# Shaping a minibinder against a NifU-like protein

The target was a NifU-like protein from Megasphaera, possibly a single domain of it.

Target sequence: MTPTLNDIETVLERQIRPILANHHGDVAVVDYTDHVLRIRLTGRCSACPSALLTTEEIIAAKVKEYLPQIRDVILVSGVSDDLISQAKSLLAHHSRP

Starting minibinder: SREMMEQYYTAFVLVLKELLKEYGREGEEQRILEEFHRRFQSVRSKKEAFALLYEFGMRIMNN

All structures and binding effects described here were predicted by computation, and none was measured.

## Helices 2 and 3, and their partners on helix 1

The first variant combined H37Y in binder helix 2 with L53G in helix 3, and its computed binding matched that of the start. His37 had rested against target Thr33, and Leu53 against target Ala87 and Leu91. Glycine gave up a hydrophobic side chain, but the variant could not be placed reliably, so its contacts offered no explanation. The starting design remained the template, the best design so far and the basis for the next variant.

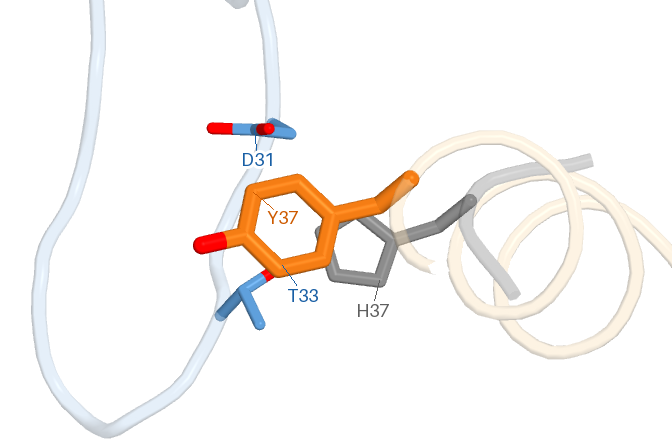
H37Y near target Asp31 and Thr33, with the old side chain gray, the new one orange and target residues blue. Throughout, dashed lines are the polar contacts of just the one model drawn; the text follows the consensus of the predictions, so the two can differ.

Pairing T10I in helix 1 with L53H also left predicted affinity about the same. Thr10 had touched target Val30, Val76 and Val79, whereas Ile10 reached only Val79. His53 kept the leucine's contacts and added a hydrogen bond to the backbone of target Ala87. The binder shifted, separating its Tyr9 from target Asp31 and its Val13 from target Val30, so gains and losses may have cancelled.

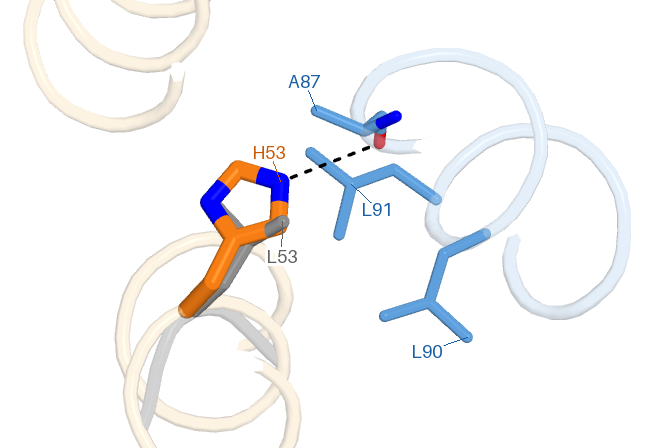
L53H beside target Ala87, Leu90 and Leu91, with the old binder laid onto the new pose.

E6R, a charge reversal early in helix 1, made no real difference to computed binding. Neither side chain held a steady contact with the target, which probably explained the tolerance. Elsewhere, binder Gln30 lost touch with target Leu5.

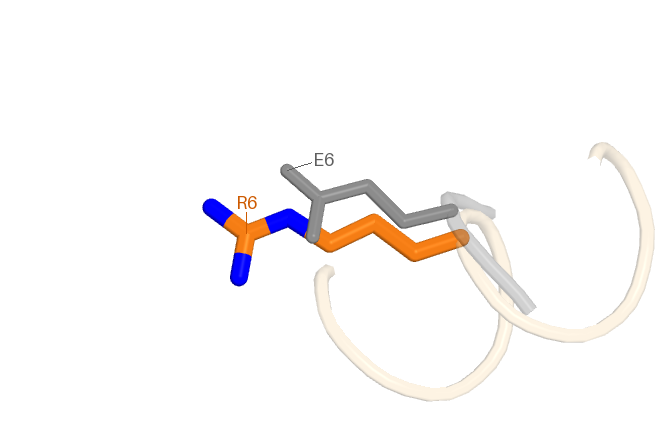
E6R, with no target residue close enough to be drawn.

The Y54F variant was predicted to bind about as well as the template. This helix 3 ring lay against target Leu90 and His94 with or without its hydroxyl, suggesting that the hydroxyl added little. Binder Met58 parted from target His94 at no evident cost.

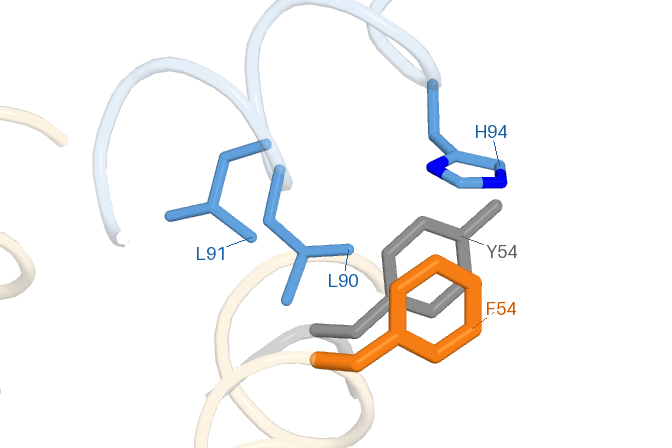
Y54F beside target Leu90, Leu91 and His94.

## The middle of helix 1

With V15A, expected affinity held steady. Valine had contacted target Ile84, Ala87 and Lys88, and the smaller alanine no longer reached Ile84. Binder Ala11 and Leu14 picked up that residue instead, and binder Glu18 settled against target Lys88. These gains may have offset both the smaller side chain and the contacts that helix 3 lost with target Gln86, His94 and Ser95.

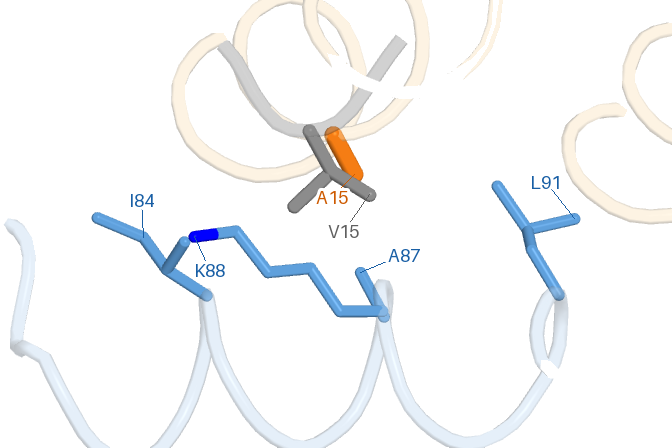
V15A among target Ile84, Ala87, Lys88 and Leu91.

T10Q and L14I together moved computed binding neither up nor down. In the template, Thr10 sat among target Val30, Val76 and Val79, while Leu14 met target Val30 and Arg40. Glutamine is longer and more polar than threonine, and isoleucine branches closer to the backbone than leucine, but the modelled complex was too uncertain to show how either fitted.

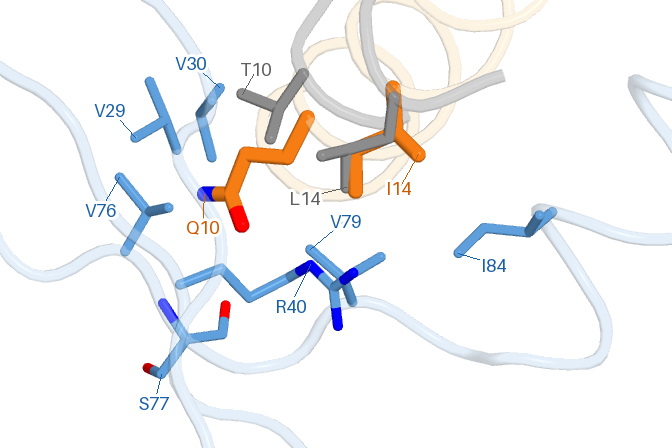
T10Q and L14I with nearby target residues, including Val30, Arg40, Val76 and Val79.

A variant carrying A11W and V13K was predicted to bind worse. Ala11 had lain against target Leu83, and Val13 against target Val30. No dependable pose emerged for the variant. Tryptophan may have crowded a space suited to a methyl group, or lysine may have brought charge to a hydrophobic contact, but the two effects could not be separated.

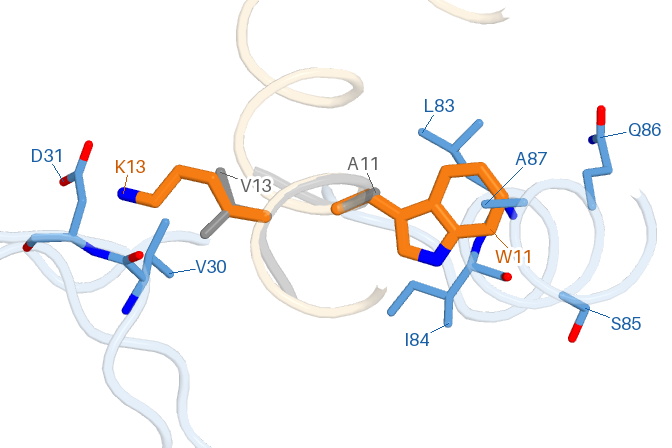
A11W and V13K laid onto the template's pose, near target Val30, Asp31, Leu83 and Ala87.

Combining E18N with L19D had little effect on predicted affinity. The neutral Asn18 gave up the salt bridge from Glu18 to target Lys88. Asp19 rested on target Leu91, which Leu19 had only grazed, and binder Leu53 gained target Leu90. Either the salt bridge was dispensable here or the new contacts made up for it.

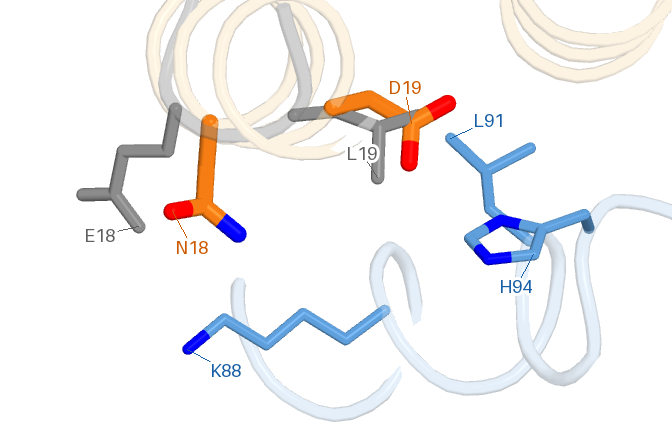
E18N and L19D near target Lys88, Leu91 and His94.

F12P sent computed binding up by a large margin. Phe12 had leaned on target Ala87, while Pro12 made no lasting target contact. The gains appeared elsewhere: binder Gln7 reached target Val79, Ala11 reached target Ile84, and Lys46 formed a hydrogen bond to target Gln86. Binder Leu14 and Gln30 let go of target Val30 and Leu5, respectively.

Proline usually disfavors a helix because it cannot donate a backbone hydrogen bond. Here, removing the bulky ring or bending the helix slightly may have let neighboring residues sit better. F12P was carried forward in the new template.

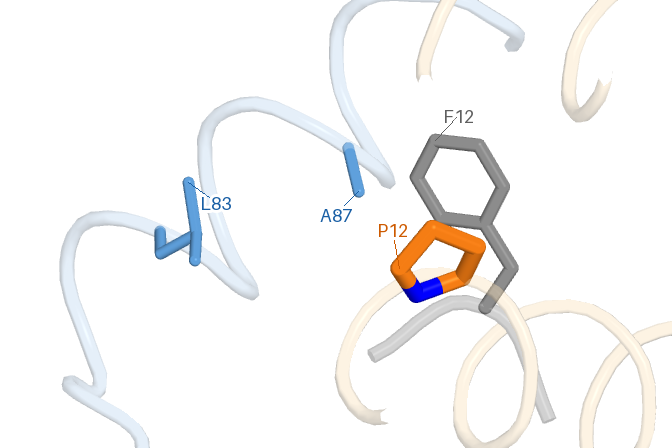
F12P near target Leu83 and Ala87.

## Contacts with the target's strands and loop

Adding E22Y and H37R to this template left expected affinity essentially unchanged. Glu22 had no steady partner, and Tyr22 only brushed target Arg96 and Pro97. Arg37 traded the histidine's contact with target Thr33 for a place near target Arg38, where like charges should repel. A new contact between binder Leu14 and target Ile84 may have helped balance that.

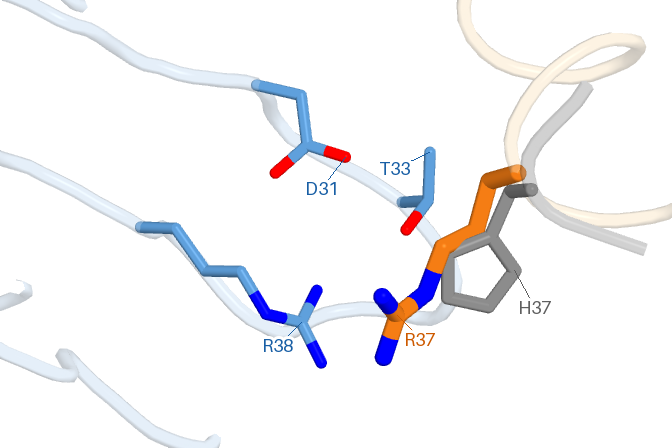
H37R near target Asp31, Thr33 and Arg38.

E6R, now in the Pro12 background, again made no appreciable change to computed binding. Glu6 had skimmed target Val76, and arginine found no stable partner. Next door, binder Gln7 gained a hydrogen bond to the backbone of target Ser80 but stopped packing against target Gly78, while binder Gln30 returned to target Leu5.

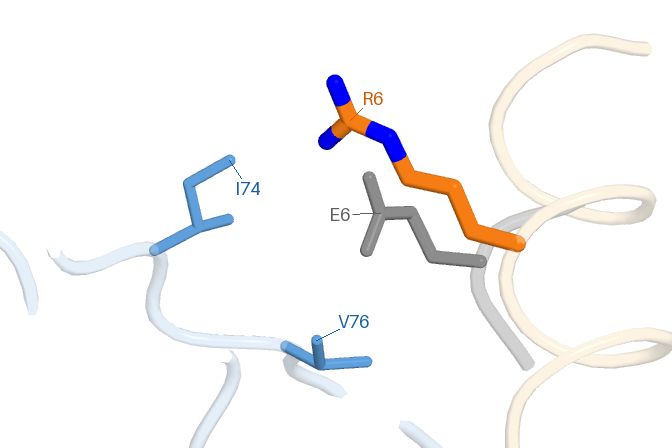
E6R near target Ile74 and Val76.

The single substitution H37T was expected to reduce affinity sharply. His37 had linked helix 2 to Thr33 on a target strand, and with threonine the binder had no well-defined placement. Tyrosine and arginine had been tolerated here, although each came with a second substitution. Histidine itself therefore seemed replaceable, and threonine may have been too short or, being branched near the backbone, poorly suited to the helix.

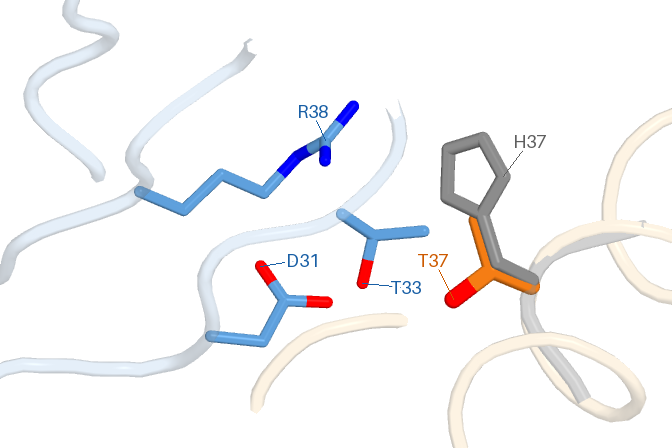
H37T laid onto the template's pose, near target Asp31, Thr33 and Arg38.

Q7E was predicted to bind much like the template. Gln7 had lain along target loop residues Gly78 and Val79, hydrogen bonding to the Gly78 backbone. Glu7 kept that packing, added target Leu83 and bonded to the backbone of target Ser80 instead. Binder Gln30 also regained target Leu5. A similarly sized side chain had apparently exchanged one backbone partner for another of similar value.

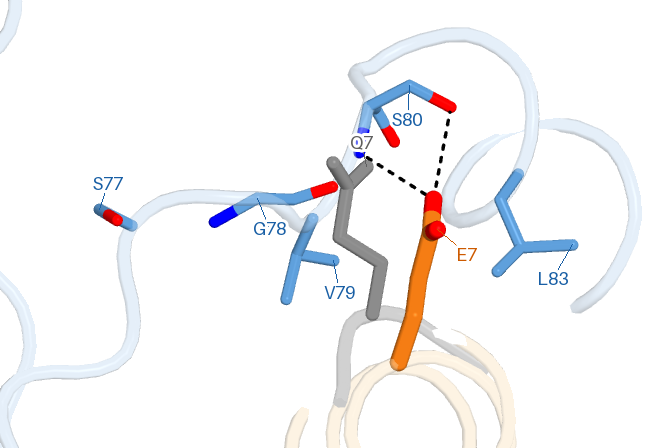
Q7E beside target Ser77, Gly78, Val79, Ser80 and Leu83.

## Helix 3 against the target's helix

When E6R was joined by F50H, computed binding went down steeply. Phe50 had spanned target Leu83, Gln86, Ala87 and Leu90, but the smaller, more polar histidine retained only Leu90. Binder Leu53 and Tyr54 also lost target Leu90, and Gln7 lost target Val79. New contacts from binder Leu14 and Gln30 did not compensate.

Arg6 merely grazed target Ile74, and E6R alone had been neutral on this template. That pointed to F50H, probably because this largely hydrophobic face of the target's helix favored a nonpolar ring.

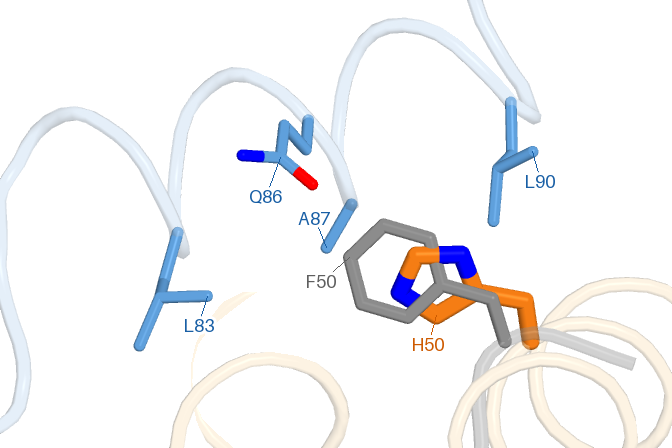
F50H facing target Leu83, Gln86, Ala87 and Leu90.

## Along the length of helix 1

The variant with K17E and E18D was predicted to bind far worse. Lys17 had donated hydrogen bonds to the backbone of target Val29 and Val30, and Glu18 had paired with target Lys88. Glutamate cannot replace lysine as a donor, and aspartate has less reach than glutamate. The earlier tolerance of E18N made K17E the likelier cause, but the substitutions came together and their new contacts could not be resolved.

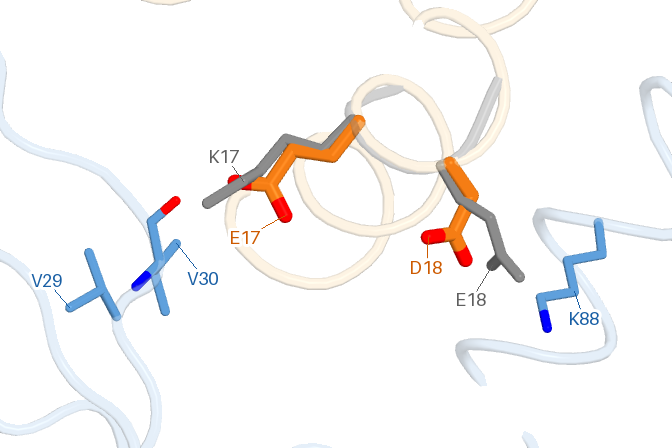
K17E and E18D laid onto the template's pose, near target Val29, Val30 and Lys88.

E22D lowered computed binding. Glu22 had made no persistent target contact, whereas the shorter Asp22 formed a salt bridge with target Lys88, and binder Leu14 gained target Ile84. These contacts did not explain the decline, a reminder that an added salt bridge need not improve a design.

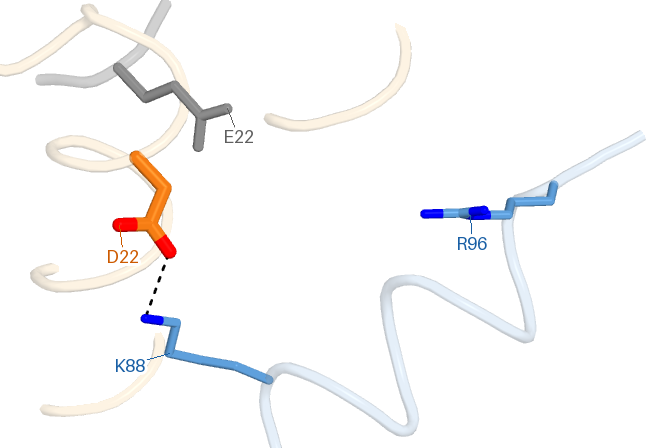
E22D near target Lys88 and Arg96.

With K17Y alone, expected affinity fell a long way. The substitution removed the flexible, charged side chain that had bonded to the backbone of target Val29 and Val30, and no trustworthy pose remained. Both replacements tried at position 17 were consistent with a need for lysine's amino group at this target strand.

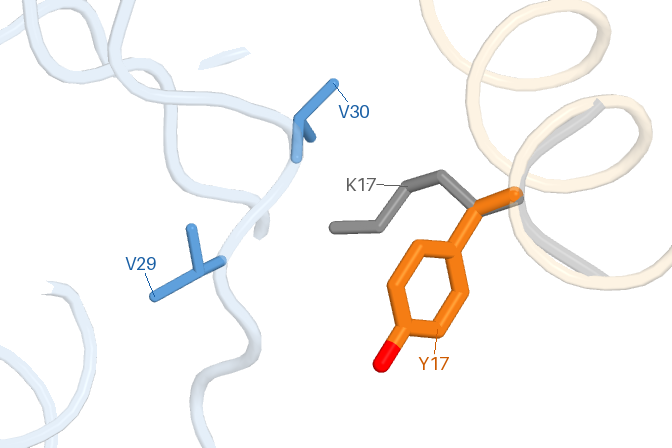
K17Y laid onto the template's pose, beside target Val29 and Val30.

E6N together with L14P was expected to reduce affinity greatly. Glu6 had been only marginally in touch with target Val76, while Leu14 had rested on target Arg40. The variant's placement was uncertain. Since position 6 had tolerated arginine, suspicion fell on L14P, which removed a large side chain and put another proline close to Pro12, perhaps distorting the helix too far. It was not tested alone.

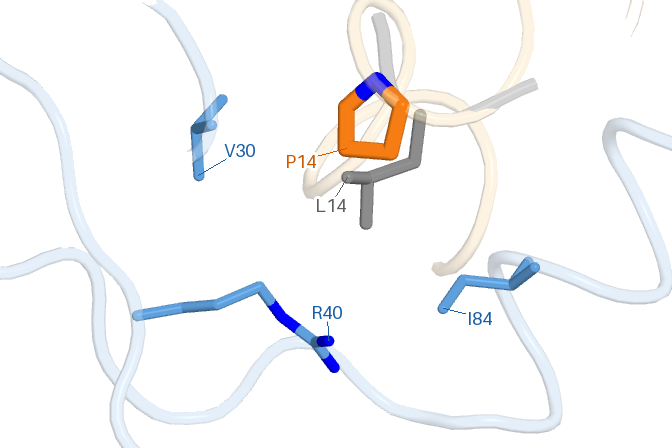
L14P laid onto the template's pose, near target Val30, Arg40 and Ile84.

Q7V and L19V produced a variant predicted to bind far better. Val7 stayed against target Gly78 and Val79 but lost the glutamine's backbone hydrogen bond. Val19, like the leucine before it, hardly reached target Leu91, and binder Ala11 lost target Ile84. A compact nonpolar residue may have been easier to bury against the loop, but the contacts did not account for so large a gain, and neither substitution could be credited alone. Both were carried forward.

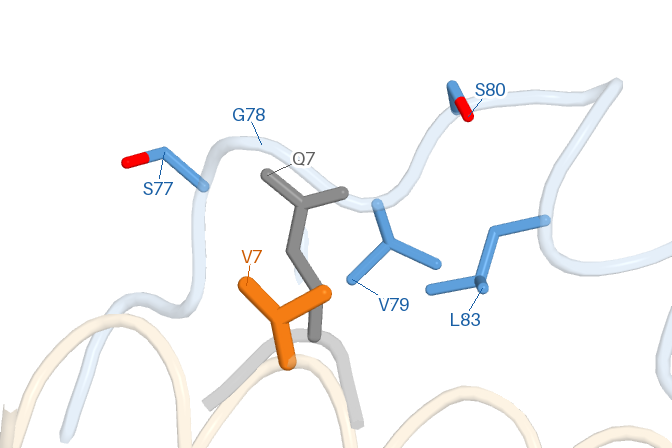
Q7V beside target Ser77, Gly78, Val79, Ser80 and Leu83.

## The interface as a whole

The best design overall carried Q7V, F12P and L19V. It was predicted to bind far better than the start, and its interface was modelled with confidence.

Final minibinder: SREMMEVYYTAPVLVLKEVLKEYGREGEEQRILEEFHRRFQSVRSKKEAFALLYEFGMRIMNN

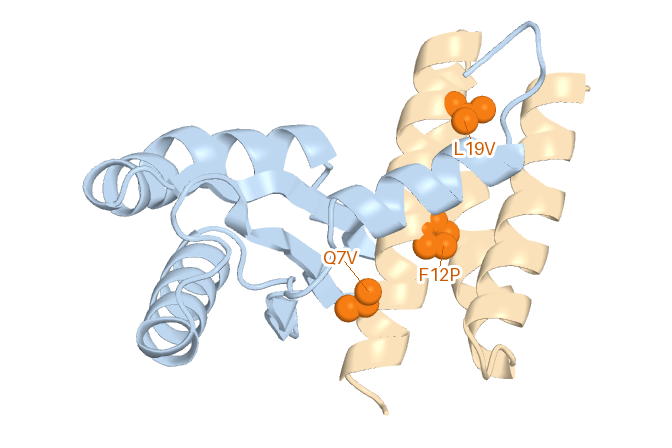
The final complex, with the target pale blue, the binder pale orange and the side chains introduced by Q7V, F12P and L19V as orange spheres.

The predictions favored a binder that covered the target's helix from Leu83 to Leu91 with largely nonpolar side chains. Binder Tyr8, Ala11, Leu14 and Val15 did this from helix 1, and Phe50, Leu53, Tyr54 and Met61 from helix 3. The clearest preference among these was for a hydrophobic ring at position 50, while position 54 accepted either tyrosine or phenylalanine. Proline was strongly favored over phenylalanine at position 12, as were valines at positions 7 and 19 as a pair, with Val7 and Thr10 covering the target's loop.

Along the target's strands, the predictions favored polar side chains with reach: binder Lys17 bonding to the backbone of target Val29 and Val30, and histidine or possibly another large residue at position 37. Binder Tyr9 added a hydrogen bond to target Asp31. Binder Glu6 and Glu18 formed salt bridges with target Arg38 and Lys88 in the final model, although both had been replaced in earlier templates without a predicted loss.

The substitutions to avoid, by these predictions, were K17Y, H37T, E22D and very probably F50H, along with the pairs A11W with V13K, K17E with E18D, and E6N with L14P.